A binder for this site on the abasic site processing protein from Rhizobium faces a mixed chemical problem. Exposed backbone needs hydrogen-bond partners, aromatic and aliphatic side chains offer surface to cover, and charged groups sit close beside them. Every complex described here is modeled, and every binding outcome is a prediction rather than a measurement.

Target sequence: MINARREDIAAHKLFQGAYRSRRCLIPVTGFFEWERLSGTNQNKQPYAIAMKDGAPFALAGLWEIWHHPVGLDIRNFAIVTSAPNQMMAAIHDRMPVVLQQKDYDRWLSPEPDPSDLMKPFDADAMTMWPITRRVTTFRDAGPDIINRVELRAT

Starting minibinder: RLRNLILLSYSAARDIFAFQDDDGRILIATFDDDGNLSVDRLPPDVRGAYVDSDGDLYIFDADGRLVAEFDGDPRALPSEDQRQRIADFLLQ

Co-folded model of the target and the binder:
């Protein structure tokens, strides 16, 4: 899974086509982010992030399929990211775009540039907590689905 | 019988690609300095993968233990030529 920054989507050739015609929803119960503790990638603290009400939600995604002539498909899913909301800013300089349920149909529609949807989600509706560097449960991400992640604190 | 690969992450700085195949196995494709492709399939119990908002890939074993970590490049995708060569290698 690759990330597509909203600041780059309109200008970057790699994402323009997918943004215009191959948007998707990525249903999750939460997501993870790693805080760099020393300014390096070696010392990171993972956090779990979810809705305060525990409800599942969708991340804004883009998809691509590359077809090999002999029948092998290489699939790519990109998560659209934005600047962090107030909560996420404490641990990270990016966050995934979380869509409100009322906007799911617009994101999937033929509307050519729903750029107002690519914004940081309301921090007051979300919560986060530190987790151990050991993640105890994953759900299998099927061939057409990037992540169904079951969050657990250990 | 490989029919699908899901691109998990790409490190442009190292020319390393991570994929997940139809069986859920994680594959690491590397192009060396001479452009030679090698592909390693991780152990069968190493199937957990997660990509964060920086594009970094975290790989876990069956116990949820982090066993590998890759710096991703969120602004890069594999070239058409690289994708073709990886597919050709896996189908031979």
């Amino acid at each position: 899974m690759i990330n597509a920054r909203r600041e780059d989507i309109a200008a970057h050739k790699l994402f323009q086509g997918a943004y215009r015609s191959r948007r998707c929803l990525i249903p999750v119960t939460g997501f993870f982010e790693w805080e760099r503790l020393s300014g390096t990638n070696q010392n990171k603290q993972p956090y779990a992030i979810a809705m305060k009400d525990g409800a599942p939600f969708a991340l804004a995604g883009l998809w691509e399929i590359w077809h090999h002539p002999v029948g092998l498909d290489i699939r790519n899913f990109a998560i659209v990211t934005s600047a962090p909301n107030q909560m996420m800013a404490a641990i990270h300089d990016r966050m995934p775009v979380v869509l409100q349920q009322k906007d799911y149909d617009r994101w999937l529609s033929p509307e050519p540039d729903p750029s107002d949807l690519m914004k940081p989600f309301d921090a007051d509706a979300m919560t986060m907590w530190p987790i151990t560097r050991r993640v105890t449960t994953f759900r299998d991400a099927g061939p057409d689905i990037i992540n169904r992640v079951e969050l657990r604190a250990t | 019988r490989l029919r699908n690969l899901i691109l998990l992450s790409y490190s442009a700085a190292r020319d390393i690609f991570a994929f997940q195949d139809d069986d859920g196995r994680i594959l690491i494709a590397t192009f060396d300095d001479d452009g030679n492709l090698s592909v390693d399939r991780l152990p069968p119990d190493v199937r957990g993968a997660y990509v964060d908002s920086d594009g970094d890939l975290y790989i876990f074993d069956a116990d949820g233990r982090l066993v590998a970590e890759f710096d991703g490049d969120p602004r890069a995708l594999p070239s058409e030529d690289q994708r073709q060569r990886i597919a050709d290698f896996l189908l031979q």

The binder's first strand pairs with the target backbone at Met1 and Arg75. Its fifth and sixth strands cover target Trp34, and its helix lies against target Trp66 and His68. Mutations are always in the binder, and each variant is made from the running best, initially this design.

Threonine in place of Arg83 scores below the starting design. This helix position still rests on target Trp66, but a short, beta-branched side chain probably covers the indole less well and suits a helix poorly.

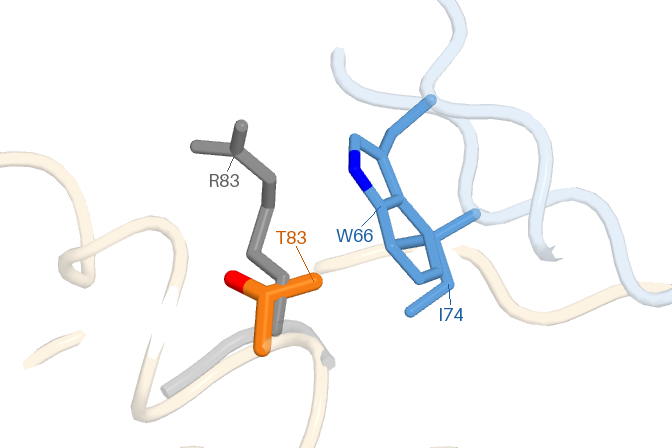
Threonine in place of Arg83 beside target Trp66 and Ile74, with the old side chain gray, the new one orange and target residues blue. Dashes in these pictures mark polar contacts in a single prediction; a bond that most other predictions lack is treated as absent in the text.

With glutamate in place of Ser53, tyrosine in place of Asp63 and tryptophan in place of Arg83, predicted affinity is far lower. No reliable pose emerges to explain it. Loop residue Ser53 normally hydrogen-bonds to target Glu33, so charge repulsion is one possibility.

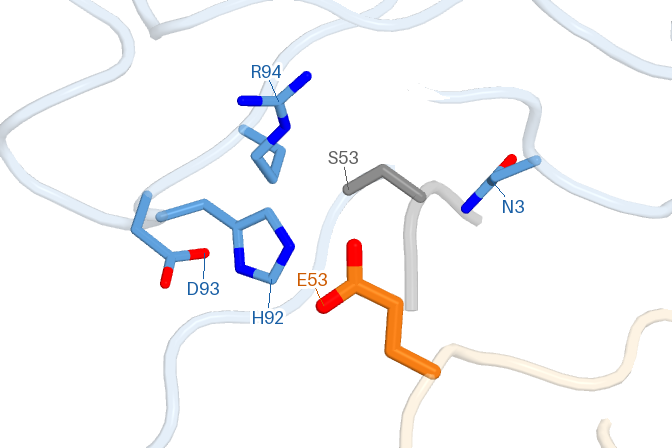
Glutamate in place of Ser53 near target His92, Asp93 and Arg94, with the old binder overlaid on the new pose.

Glutamine in place of Asp54, with phenylalanine in place of Leu91, scores below the running best. Gln54 turns a like-charge approach to target Asp93 into a hydrogen bond. However, Phe91 loses the leucine's contact with target His68, and binder Leu7 loses its backbone bond to target Met1, which may outweigh that gain.

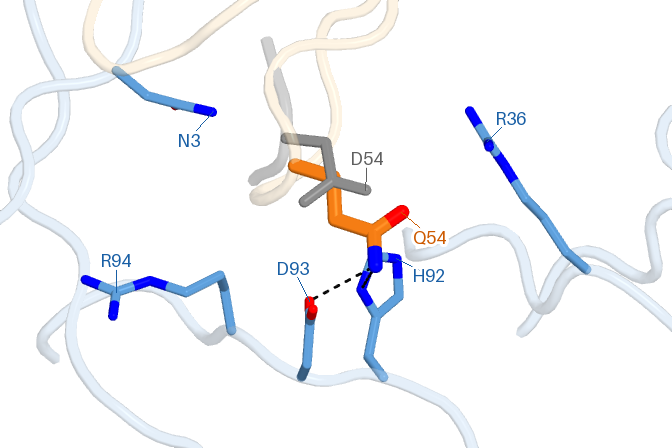
Glutamine in place of Asp54 near target His92 and Asp93.

Methionine in place of Ile6, leucine in place of Phe19 and alanine in place of Tyr58 together score far below the running best. The binder cannot be placed with confidence. Disturbing Ile6 on target Phe77, or Tyr58 on target Trp34 and Lys44, could be responsible.

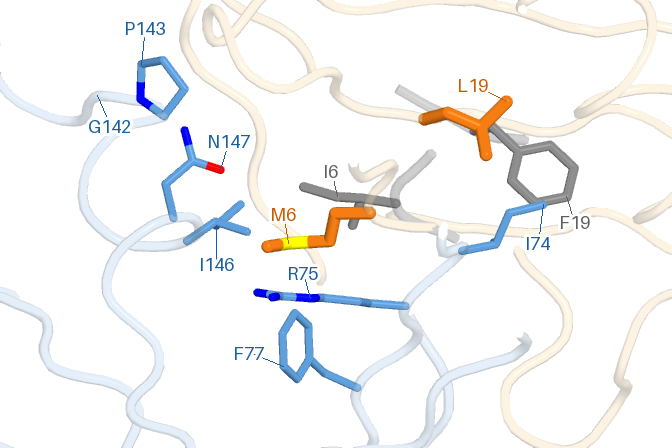
Methionine in place of Ile6 and leucine in place of Phe19, with target Ile74, Arg75 and Phe77.

A variant with alanine in place of Tyr58, aspartate in place of Arg75 and leucine in place of Arg83 has much lower predicted affinity. Ala58 cannot hydrogen-bond to target Lys44, and Asp75 gives up a salt bridge to target Asp8. Leu83 reaches target Ile74, apparently too little compensation.

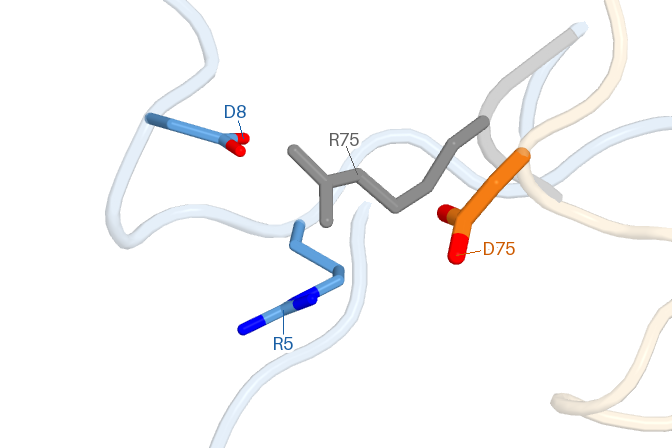
Aspartate in place of binder Arg75 near target Arg5 and Asp8.

Glutamine in place of Tyr50, proline in place of Leu77 and tyrosine in place of Arg83 score above the starting design, and all three are carried forward. Tyr83 spans target Trp66 and Ile74, while Gln50 keeps target Phe32 and Trp34 but releases Phe31 and Phe138. Pro77 stays on target Leu14 and may stiffen its loop. Broader aromatic packing from the helix is a plausible benefit, though no single mutation can be credited.

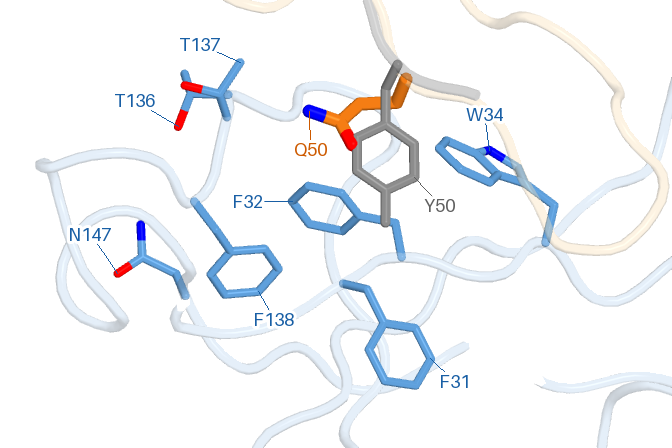
Glutamine in place of Tyr50 among target Phe31, Phe32, Trp34 and Phe138.

With glycine in place of Ser9 and serine in place of Asp54, predicted affinity is higher, making this the running best. Strand position 9 only grazes target Ile2 either way. Ser54 removes a negative charge beside target Asp93, and the neighboring Gly55 backbone gains a bond to target Asn3. Relief of repulsion may contribute.

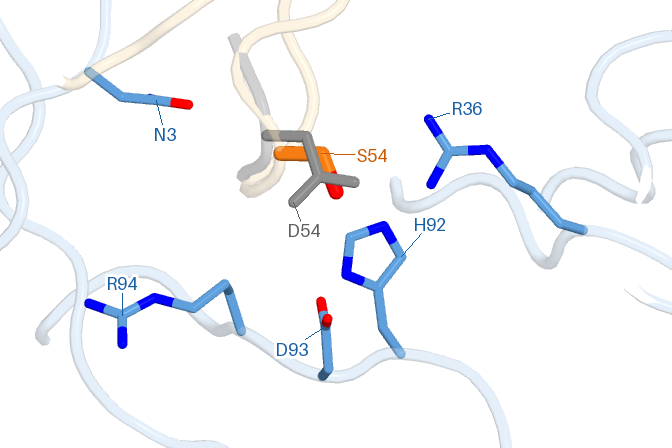
Serine in place of Asp54 near target Asn3, Arg36 and Asp93.

Tyrosine in place of Arg3 and asparagine in place of Tyr58 score far below the running best. Position 3 keeps its backbone bond to target Asp73. Asn58 still touches target Trp34 but loses both packing and hydrogen bonding to Lys44, perhaps for lack of reach, and the binder shifts.

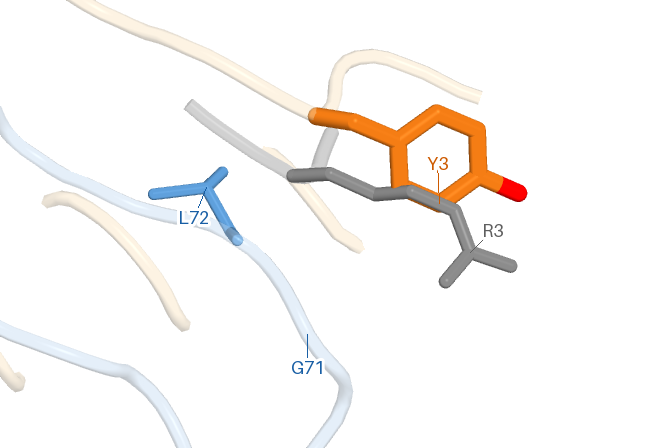
Tyrosine in place of Arg3 beside target Gly71 and Leu72.

Aspartate in place of Ser54, phenylalanine in place of Tyr58 and glycine in place of Arg75 lower the predicted affinity. Asp54 gains a salt bridge to target Arg36 but again crowds the charge of Asp93. Phe58 preserves the ring packing without the hydroxyl that bonds to target Lys44, and Gly75 leaves target Arg5. Any of these could carry a cost.

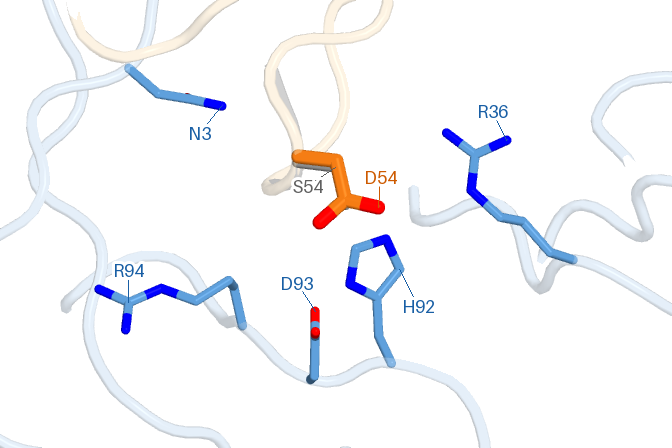
Aspartate in place of Ser54 near target Arg36, His92 and Asp93.

The pairing of aspartate in place of Leu7 with tyrosine in place of Asp52 scores far below the running best. Asp7 loses packing on target Ile2, and binder positions 7 and 8 both lose backbone bonds to target Met1. Tyr52 trades target Trp34 for Phe32 as the pose moves. A carboxylate likely sits poorly in this hydrophobic stretch of the first strand.

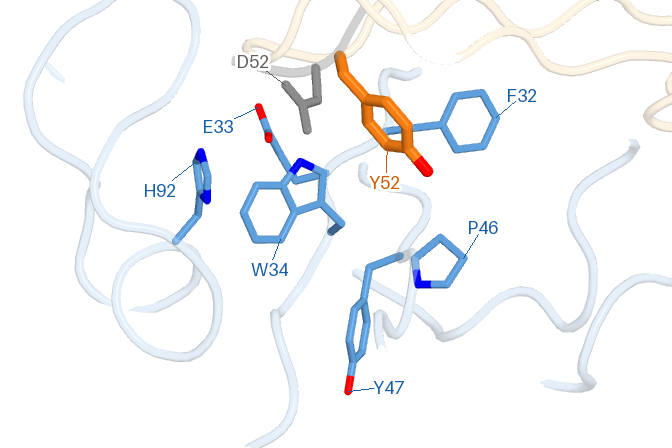
Tyrosine in place of Asp52 beside target Phe32, Glu33 and Trp34.

Phenylalanine in place of Leu57 scores above the running best and is kept. Neither side chain makes lasting contact with the target from this sixth-strand position. Binder Val51 regains target Met1, while Gly64 loses its backbone bond to target Val135. The contacts leave the gain unexplained, though packing within the binder may matter.

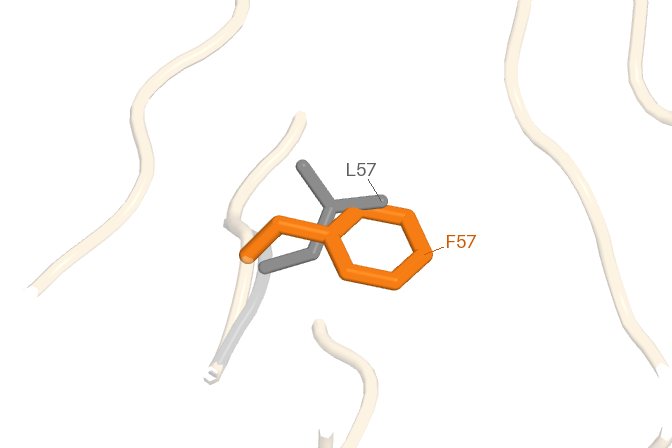
Phenylalanine in place of Leu57, with no target residue near enough to draw.

With glutamate in place of Asp52 and phenylalanine in place of Gly64, predicted affinity is lower. Glu52 adds hydrogen bonds to target Asn3 and His92 but remains beside the like charge of Glu33. Phe64 merely brushes target Arg134, and binder Gln50 slips off target Trp34. That lost packing or strain in the loop may offset the new bonds.

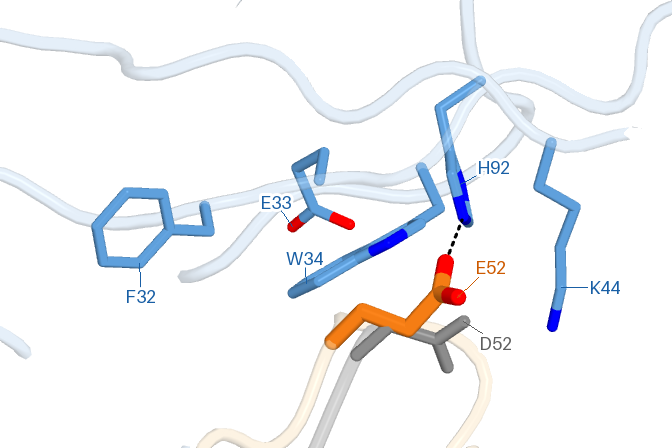
Glutamate in place of Asp52 near target Glu33, Trp34 and His92.

Tyrosine in place of Ser53, tyrosine in place of Asp61 and serine in place of Arg65 give far lower predicted affinity. Tyr53 lies against target His92 and Arg94 without the serine's hydrogen bonds to Glu33. Tyr61 and Ser65 pick up target Arg148 and Arg134, respectively, but the binder is displaced, possibly because position 53 has little room for a ring.

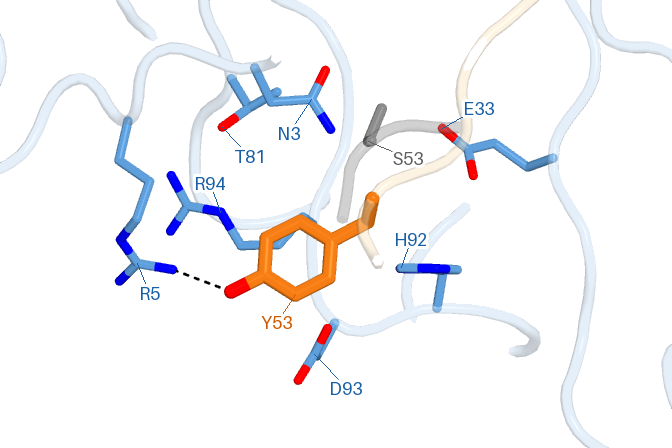
Tyrosine in place of Ser53 among target Glu33, His92 and Arg94.

A variant with alanine in place of Tyr58, asparagine in place of Gly64 and alanine in place of Pro77 scores below the running best. Ala58 loses target Lys44, Asn64 finds no steady partner, and Ala77 keeps target Leu14 but drops His12 and Phe15. In the altered pose, binder Gln50 and Phe60 leave target Trp34, suggesting a general loss of coverage.

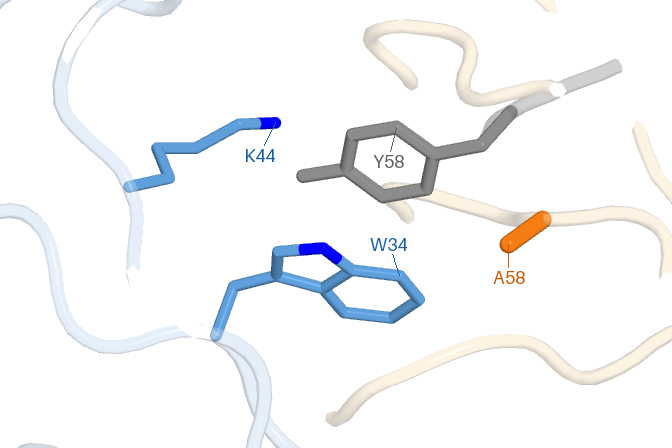
Alanine in place of Tyr58 beside target Trp34 and Lys44.

Glutamine in place of Tyr58, with tryptophan in place of both Phe60 and Tyr83, lowers predicted affinity. The larger rings reach no new partners: Trp60 stays on target Trp34, and Trp83 on target Trp66 and Ile74. Gln58 loses target Lys44, a possible source of the decline.

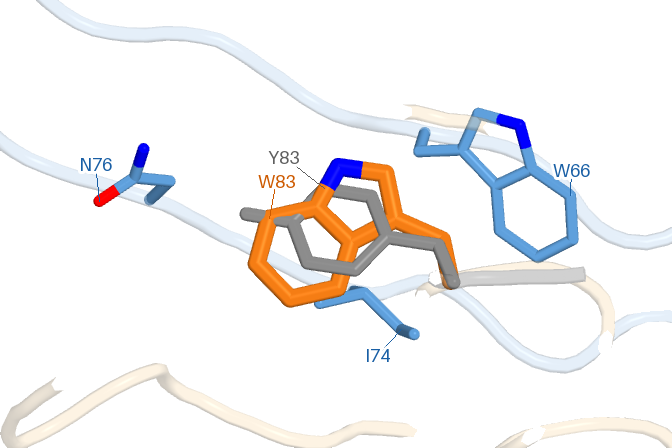
Tryptophan in place of Tyr83 near target Trp66, Ile74 and Asn76.

Asparagine in place of Arg65 scores about level with the running best and is not adopted. This loop position goes from no lasting contact to skimming target Arg134 and Val135, consistent with a peripheral role.

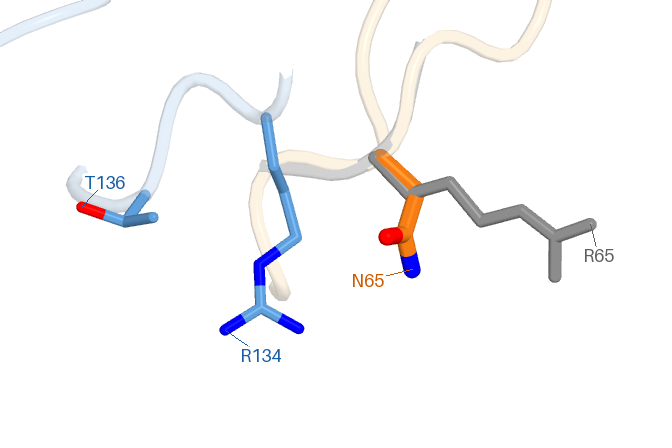
Asparagine in place of Arg65 near target Arg134 and Thr136.

The overall best design carries Gly9, Gln50, Ser54, Phe57, Pro77 and Tyr83. Its predicted affinity is far higher than that of the start, and its interface is modeled with confidence.

Final sequence: RLRNLILLGYSAARDIFAFQDDDGRILIATFDDDGNLSVDRLPPDVRGAQVDSSGDFYIFDADGRLVAEFDGDPRAPPSEDQYQRIADFLLQ

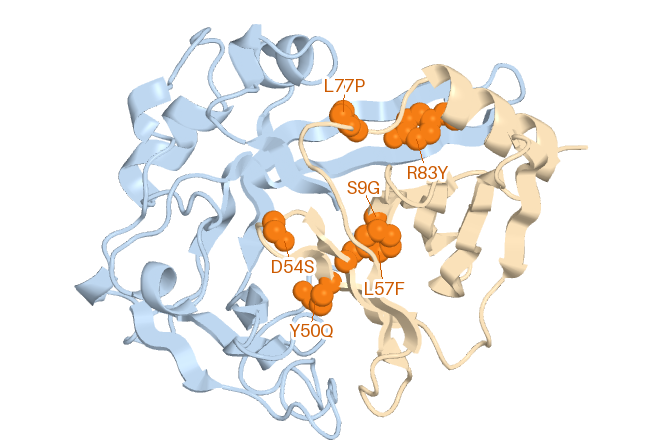
The final complex, with the target pale blue, the binder pale orange and side chains that differ from the start as orange spheres.

The predictions favor a binder that pairs its backbone with target Met1, Asp73 and Arg75, while hydrophobic side chains at binder positions 5 to 7 cover target Ile2, Leu72, Ile74 and Phe77. In the favored helix, Tyr83 spans target Trp66 and Ile74, Gln84 and Asp88 hydrogen-bond to target His68, and Leu91 rests against that same histidine. Binder Arg75 bridges to target Asp8, and Pro77 covers the patch around target Leu14. Phenylalanine at binder position 57 is the one gain shown in isolation, and it appears to act indirectly.

Around target Trp34, the predictions favor tyrosine at binder position 58, offering a ring for packing and a hydroxyl for target Lys44. Every variant replacing it scores lower, although each also carries other mutations. Small, neutral, polar residues appear to suit binder positions 53 and 54, near target Glu33 and Asp93. The changes to avoid, judged mostly from combined mutations, are bulk or negative charge in that loop, an acid at position 7 and threonine at position 83.